# Mutational analysis of a minibinder against an HD domain-containing protein

The target is an HD domain-containing protein from Eumetazoa.

Target sequence: MVELMVSEVFRLYEQHGSTSYLGDRISKTDHSIQCAMLAEEEEQPSEIVLAAFLHDIGHLVGADKGLEEITTADLHLGSRDHDVVGGQYLRNIGFPDKVCNLVQGHVQAKRYLVWKNPEYYDHLSSASRMTLEHQGGRMSAEEATAFENNALFDVIVRMRTWDDAGKEVDVTKVSLDKYRKLCLDYLTSIS

Starting binder sequence: RRMFRRFFRFIIRRIRDLFARLADRIDDDDDDDDDDDDEERRAIIAEIARDLRRLLEVLREARQ

Predicted starting complex, target first:
Amino acid sequence: MVELMVSEVFRLYEQHGSTSYLGDRISKTDHSIQCAMLAEEEEQPSEIVLAAFLHDIGHLVGADKGLEEITTADLHLGSRDHDVVGGQYLRNIGFPDKVCNLVQGHVQAKRYLVWKNPEYYDHLSSASRMTLEHQGGRMSAEEATAFENNALFDVIVRMRTWDDAGKEVDVTKVSLDKYRKLCLDYLTSIS
Amino acid sequence: RRMFRRFFRFIIRRIRDLFARLADRIDDDDDDDDDDDDEERRAIIAEIARDLRRLLEVLREARQ
């Protein structure tokens, strides 16, 4: 059963992960691997490394359902919902709530950092600024206070820094199979 | 177990949705856009077959 769960999740990367990451010169799979590698460099537990790897899976879920084949601009739903889509997909498969919550929360961290640190917005790429606006924009002070009270706040914000940094054009030297095995070992350990 | 029940339900829901999409394709027999419709029907049928095989594996792995 765990092997079938892992096979289903990694099918998405095999079938859709070679496409460009948000117009960058790296693939979606490369971005996912780089974020996981950054979490490993910070000696994070396997659960957090896996969440970093999976954080953008919602884009792959959307591609699998054919949502990105709509030629009309569905930018609002796609840009705002990929975190929710990814978190719900993993929850429906049977992943632990903490992993699902980390994946679901990563877009809110960008909105928070724009509120908390005015210089953060100025360093965003134009693509990241455009997605921010469709995702609800800068947090209000009330939203930021509520986000700071999230039990996973520190980890979600740290994951955002990996997300921002995981865009190196250099060839990723770690294969997808490393994270397939990490996912299998993790789910086995909690089953 | 909770993990087993979630994954089993996930597969069943996907099969149900794929059958609904296939039924919509059958009802549109009047149009002669055969090439695109045939590819879409074949892709949907292939996904159903894959999900049925997964469902059988999940059931086979279930302990008595």
């Amino acid at each position: 059963m765990v092997e079938l769960m892992v096979s289903e999740v990694f099918r998405l990367y095999e079938q859709h992960g070679s496409t460009s990451y948000l117009g960058d010169r790296i693939s979606k799979t490369d971005h996912s691997i780089q974020c996981a590698m950054l979490a490993e460099e910070e000696e994070q537990p396997s659960e957090i490394v896996l969440a970093a790897f999976l954080h953008d899976i919602g884009h792959l879920v959307g591609a699998d359902k054919g949502l990105e084949e709509i030629t009309t601009a569905d930018l609002h739903l796609g840009s705002r919902d990929h975190d929710v889509v990814g978190g719900q997909y993993l929850r429906n498969i049977g992943f632990p709530d903490k992993v699902c919550n980390l994946v679901q929360g990563h877009v809110q961290a960008k909105r928070y950092l724009v509120w908390k640190n005015p210089e953060y917005y100025d360093h965003l790429s134009s693509a990241s600024r455009m997605t921010l606006e469709h995702q609800g924009g800068r947090m209000s002070a009330e939203e930021a206070t509520a986000f700071e009270n999230n039990a996973l706040f520190d980890v979600i914000v740290r994951m955002r820094t990996w997300d921002d940094a995981g865009k190196e054009v250099d060839v990723t030297k770690v294969s997808l199979d490393k994270y397939r095995k990490l996912c299998l070992d993790y789910l086995t350990s909690i089953s | 177990r909770r993990m087993f029940r979630r994954f089993f339900r996930f597969i069943i829901r996907r099969i149900r949705d794929l059958f609904a999409r296939l039924a919509d394709r059958i009802d549109d027999d009047d149009d002669d856009d055969d090439d695109d419709d045939d590819e879409e029907r074949r892709a949907i049928i292939a996904e159903i077959a894959r999900d049925l095989r997964r469902l059988l594996e999940v059931l086979r792995e279930a302990r008595q």

All structures and changes in binding described here are computed, not measured.

1. The starting binder is the initial working design. F7D/R54Y changes Phe7 in its first helix and Arg54 in its second; neither has assignable contacts, because the binder cannot be placed reliably on the target. The prediction is that the pair may render the binder less potent. The mutant's placement is also uncertain, so no contact explains the loss, and it is dropped.

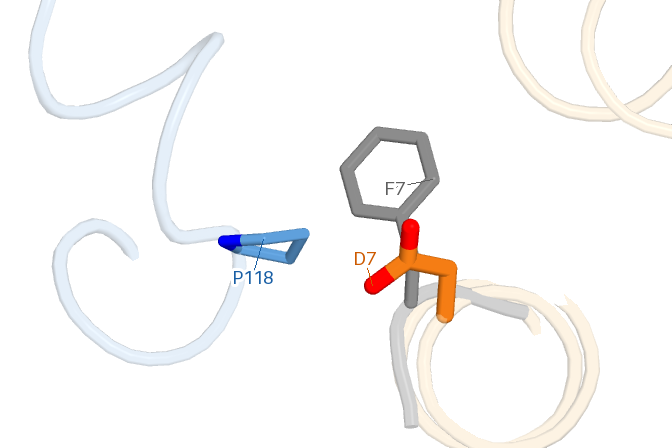
F7D near target Pro118, with the old binder overlaid on the new pose, the old side chain gray, the new one orange and target residues blue. Only one of the repeated predictions is pictured each time, with dashes for its possible hydrogen bonds; a bond that most other predictions lack is treated as absent in the text.

2. D17E lengthens an acidic side chain in the binder's first helix that has no known partner. The computed call is no difference. The charge is conserved and the binder still lacks a dependable pose, so the working design stays as it is.

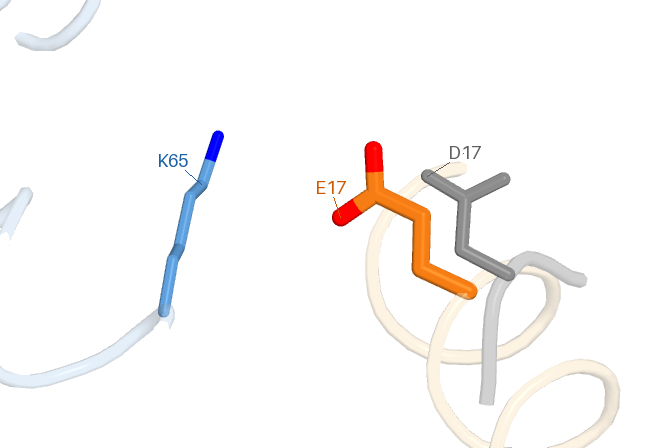
D17E with target Lys65.

3. F10N/R13K replaces an aromatic ring with a small amide and exchanges one basic residue for another, both at first-helix positions without established contacts. This form of the binder is predicted to grip the target less tightly. Losing hydrophobic surface may contribute, but no reliable structure supports that reading. Neither mutation is kept.

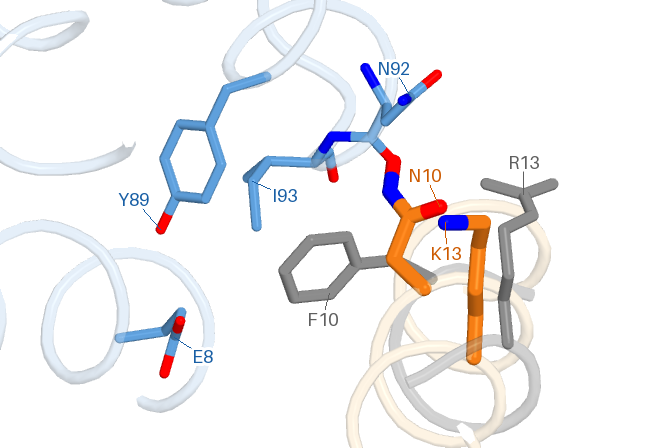
F10N/R13K with target Glu8, Tyr89, Asn92 and Ile93.

4. R1A/R54E removes the basic side chain at the binder's N-terminus and reverses the charge at position 54, where contacts are likewise undefined. The pair has a neutral predicted influence on binding. The binder remains unplaced, and the mutant is set aside.

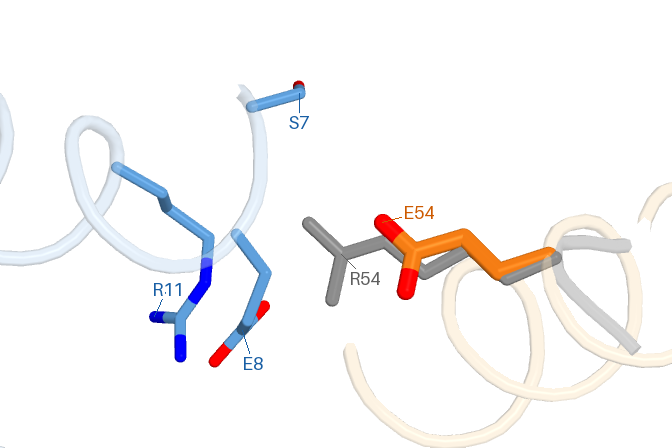
R54E with target Ser7, Glu8 and Arg11.

5. F10W/R54L enlarges the ring at position 10 and makes position 54 hydrophobic, again in a binder with no defined contacts. The modelling suggests that this may render the binder more potent. A credible pose now appears: binder Trp10 lies against target Glu8, Tyr89, Asn92 and Ile93, and binder Leu54 meets target Leu4. The broad indole and the leucine plausibly anchor both helices on a partly hydrophobic surface, although their contributions cannot be separated. This mutant becomes the working design.

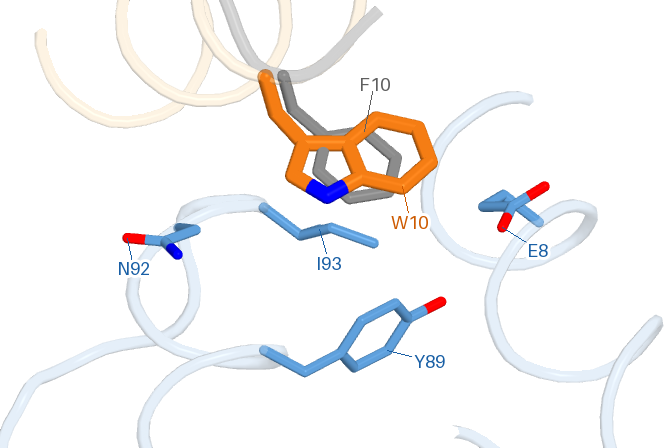
F10W with target Glu8, Tyr89, Asn92 and Ile93.

6. R6A/F8V/E57K alters three binder residues. Arg6 rests on target Gly94 and hydrogen-bonds to the backbone of target Phe95, Phe8 has no stable partner, and Glu57 contacts target Leu4. The predicted verdict is better. Ala6 only grazes target residues 92–94, Val8 makes no lasting contact, and Lys57 still meets target Leu4, now joined by binder Val58. Binder Phe7 loses a backbone hydrogen bond to target Ile93. The helices may settle more favorably despite the lost hydrogen bonds, but no single mutation can be credited. All three are carried forward.

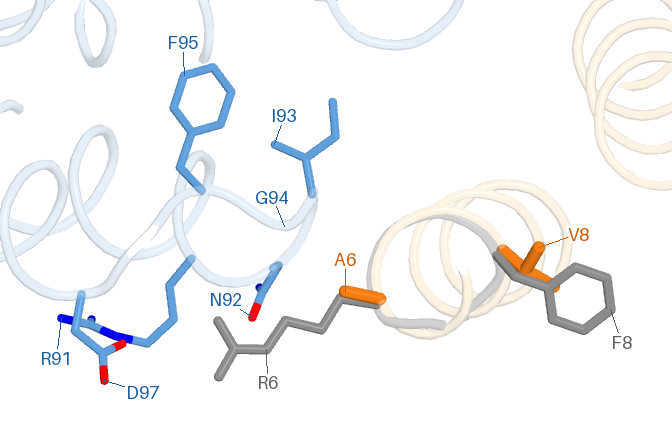
R6A/F8V with target Arg91, Asn92, Ile93, Gly94, Phe95 and Asp97.

7. F4Y/R21L adds a hydroxyl to binder Phe4, which touches target Met1, and replaces Arg21, which has no consistent contact. This form is expected to grip the target about as tightly as the working design. Tyr4 keeps the contact and Leu21 brushes target Leu67. Binder Arg14 switches its salt bridge from target Asp64 to Glu68, and binder Val58 leaves target Leu4. These small exchanges may cancel, and the pair is not retained.

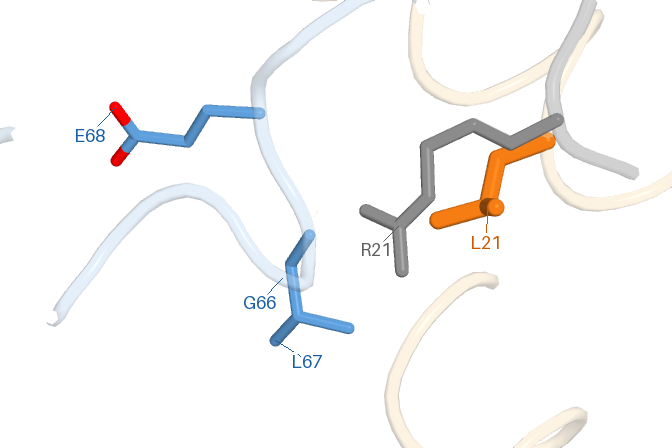
R21L with target Gly66, Leu67 and Glu68.

8. F7L/R21K changes binder Phe7, which sits among target Met1, Leu4, Met5 and Ile93, together with the noncontacting Arg21. The pair strongly disfavors predicted binding. The mutant has no reliable pose and is discarded. Since position 21 tolerates leucine in mutant 7, F7L is the likelier cause: a smaller, branched side chain may not fill this hydrophobic patch as the ring does.

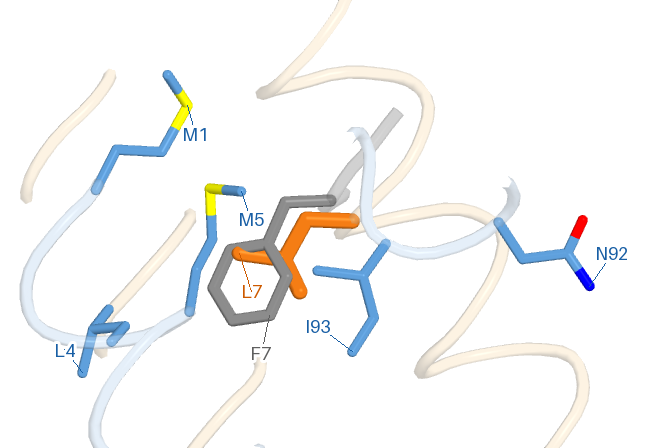
F7L with target Met1, Leu4, Met5, Asn92 and Ile93.

9. R41I/A43K/E61V lies in the binder's second helix, where Arg41 and Ala43 make no steady contact and Glu61 hydrogen-bonds to the backbone of target Met1. In the model, these mutations leave the binder about equally potent. Ile41 and Lys43 remain unengaged, Val61 just reaches target Met1, and binder Arg14 loses its salt bridge to target Asp64. Neither lost polar contact appears essential. The working design is unchanged.

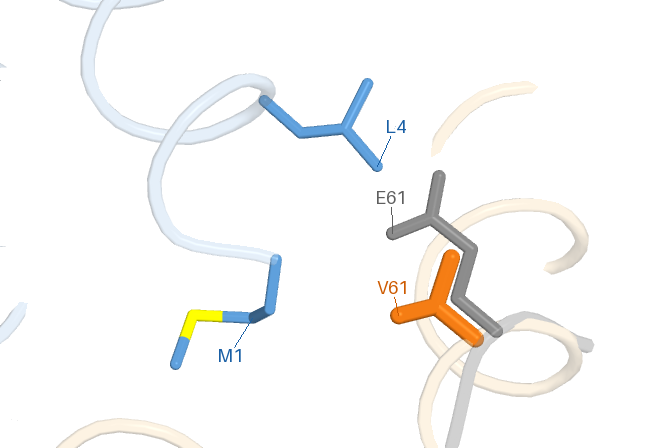
E61V with target Met1 and Leu4.

10. R1S/F4Y replaces binder Arg1, which has no stable partner, and revisits Phe4, which lies on target Met1. The computed call is better. Ser1 is also free of the target and Tyr4 keeps the same partner, so contacts do not explain the gain. Serine can cap the start of a helix, but neither mutation is tested alone, and F4Y brings no gain alongside R21L. Both enter the working design.

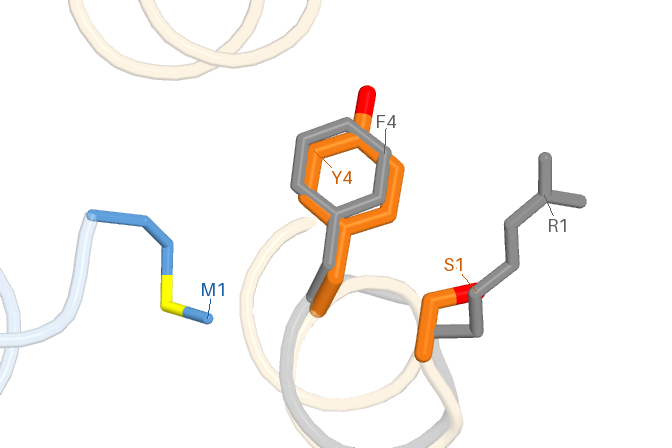
R1S/F4Y with target Met1.

11. D51L replaces a second-helix aspartate that makes no lasting target contact. The D51L form is predicted to grip the target more tightly. Leu51 does not engage the target either, but other binder residues shift: Phe7 gains target Glu8, Arg14 moves from the like-charged target Arg11 to rest against target Lys65, and Glu47 approaches the like-charged target Asp64. The benefit is probably indirect, as leucine favors helix formation more than aspartate and may steady this part of the binder. D51L is adopted.

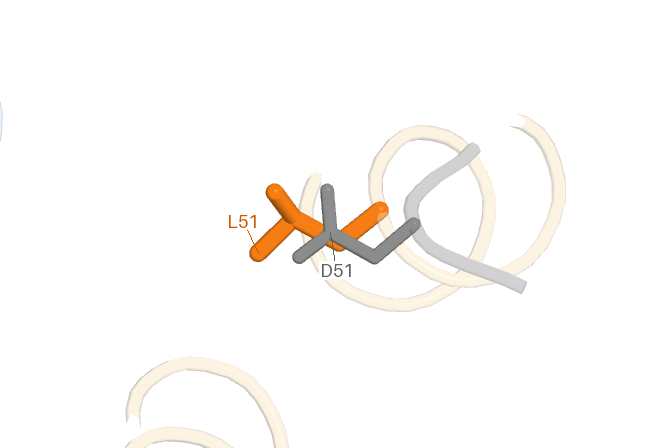
D51L, with no target residue close enough to be drawn.

12. E39A removes a second-helix charge that has no steady partner on the target. Its predicted influence on binding is neutral. Ala39 stays clear of the interface, and binder Arg14 loses contact with target Lys65 at no apparent cost. The mutation is not kept.

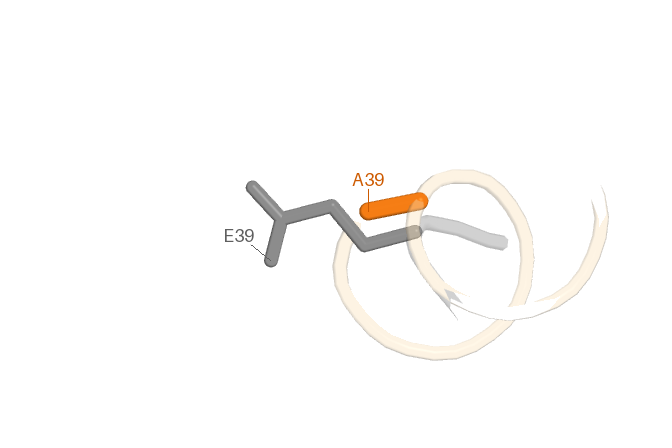
E39A, with no target residue near enough to show.

13. I45T/E61V changes the noncontacting binder Ile45 along with Glu61, which touches target Leu4 and hydrogen-bonds to the backbone of target Met1. The pair is expected to leave the binder about as potent as before. Thr45 makes no contact, while Val61 rests on target Met1. Binder Arg14 trades target Lys65 for a salt bridge to target Glu68, and binder Arg21 hydrogen-bonds to that glutamate's backbone. These peripheral contacts seem interchangeable, and the working design stands.

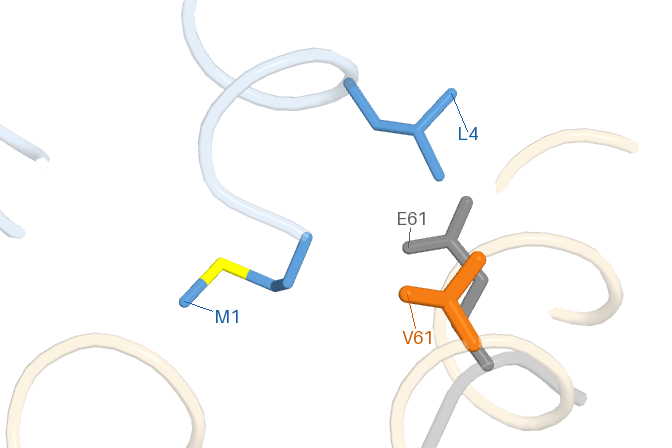
E61V with target Met1 and Leu4.

14. R50W/E61D replaces binder Arg50, which forms a salt bridge with target Glu8 and lies against target Arg11 despite their like charges. It also shortens Glu61, the partner of target Met1 and Leu4. The predicted verdict is far worse. No dependable pose survives, and the mutant is dropped. Because position 61 accepts valine, suspicion falls mainly on Trp50, which is bulky and cannot form the salt bridge, although an effect of Asp61 is not excluded.

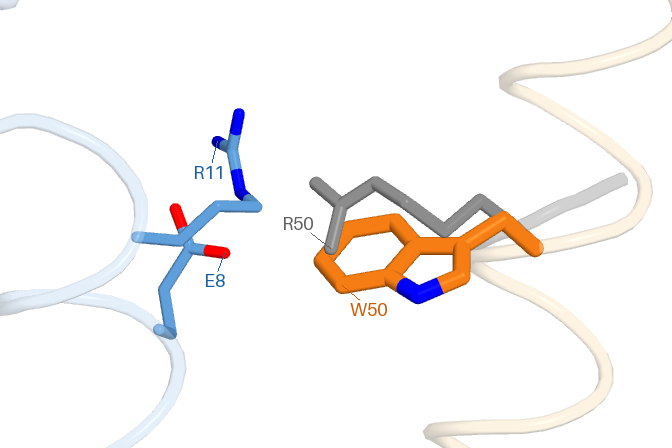
R50W with target Glu8 and Arg11.

15. Y4E/F7R/L54R introduces charges at three binder positions. Tyr4 contacts target Met1; Phe7 contacts target Met1, Leu4, Met5, Glu8 and Ile93; and Leu54 contacts target Leu4 and Glu8. This form is computed to grip the target far less tightly. It can no longer be placed with confidence, probably because burying charges against a largely hydrophobic patch is costly. The individual effects are unresolved, and none of the mutations is retained.

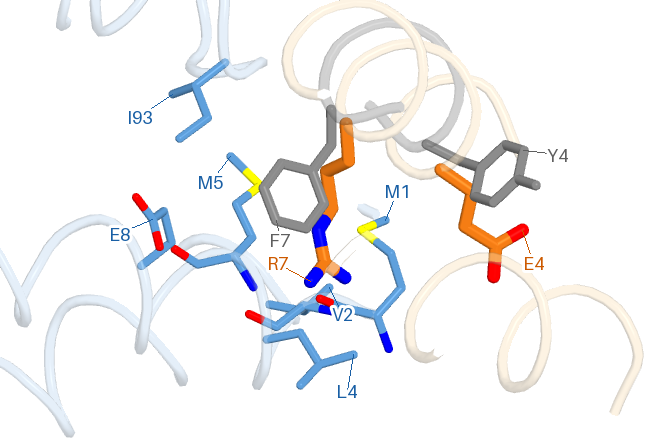
Y4E/F7R with target Met1, Val2, Leu4, Met5, Glu8 and Ile93, the mutant overlaid on the earlier design's pose.

16. R50K/V58L makes conservative exchanges at binder Arg50, which engages target Glu8 and Arg11, and Val58, which touches target Leu4. Together they strongly disfavor binding in the model. Lys50 holds no steady contact, and Leu58 meets target Met1 instead of Leu4. Binder Phe7 loses target Glu8, binder Glu47 moves away from target Asp64, and binder Arg14 leaves target Lys65 for the vicinity of the like-charged Arg11. Lysine may lack the reach and flat guanidinium group needed here, or the larger leucine may displace the helix. The mutant is discarded.

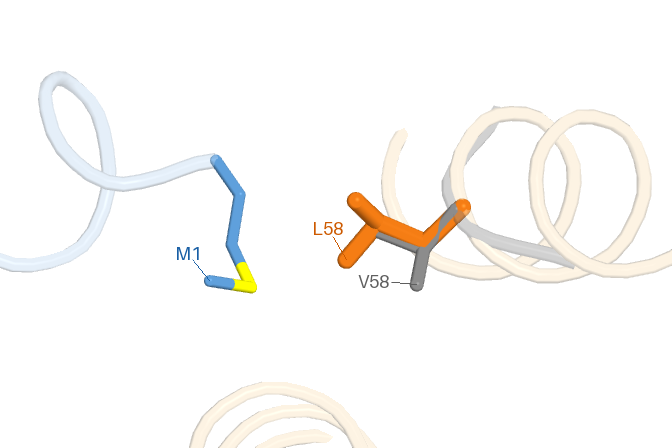
V58L with target Met1, the old binder overlaid on the new pose.

17. E39A/I45T combines mutations at two second-helix positions without stable target contacts. The prediction is that the pair leaves the binder about equally potent. Neither new residue engages the target, consistent with both sites lying outside the interface, and the pair is not adopted.

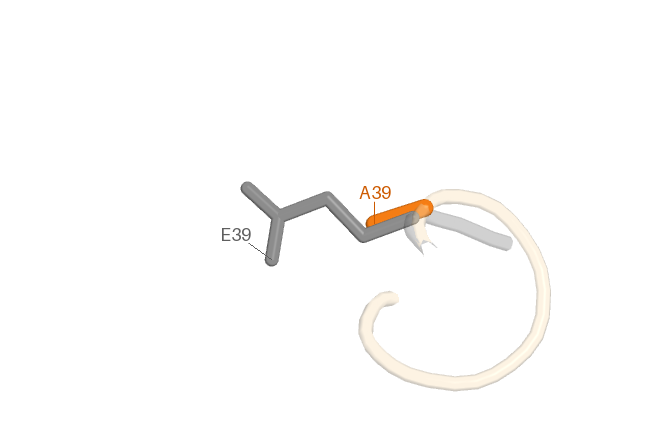
E39A, with no target residue within drawing range.

The best design overall is mutant 11, which carries R1S/F4Y/R6A/F8V/F10W/D51L/R54L/E57K. It is predicted to bind far better than the starting binder and has a confidently modelled interface.

Final binder sequence: SRMYRAFVRWIIRRIRDLFARLADRIDDDDDDDDDDDDEERRAIIAEIARLLRLLLKVLREARQ

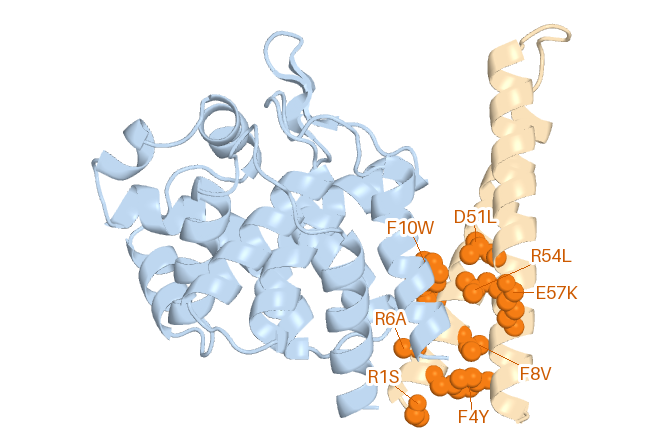
The final complex, with the target pale blue, the binder pale orange and side chains that differ from the start as orange spheres.

The predictions favor a binder that covers the target's hydrophobic patch of Met1, Leu4, Met5 and Ile93 with both helices. On the binder's first helix, they favor phenylalanine at position 7 in the middle of that patch and tryptophan at 10 against target Tyr89, Asn92 and Ile93. Binder Met3 extends the coverage to target Ile190 and Ser191, and an aromatic ring at 4 lies on target Met1. On the second helix, binder Leu54, Lys57 and Val58 surround target Leu4, while leucine at 51 appears to help indirectly.

Beside the patch, the favored arrangement pairs binder Arg50 with target Glu8 and binder Glu47 with target Arg11, although the latter pairing is untested by mutation. Binder positions 21, 39, 41, 43, 45 and 61 tolerate some substitution. The changes to avoid are shrinking or charging Phe7, placing charges across the hydrophobic face, and replacing Arg50, even with lysine. Each is predicted to weaken binding, with the caveat that each is seen only in combination with other mutations.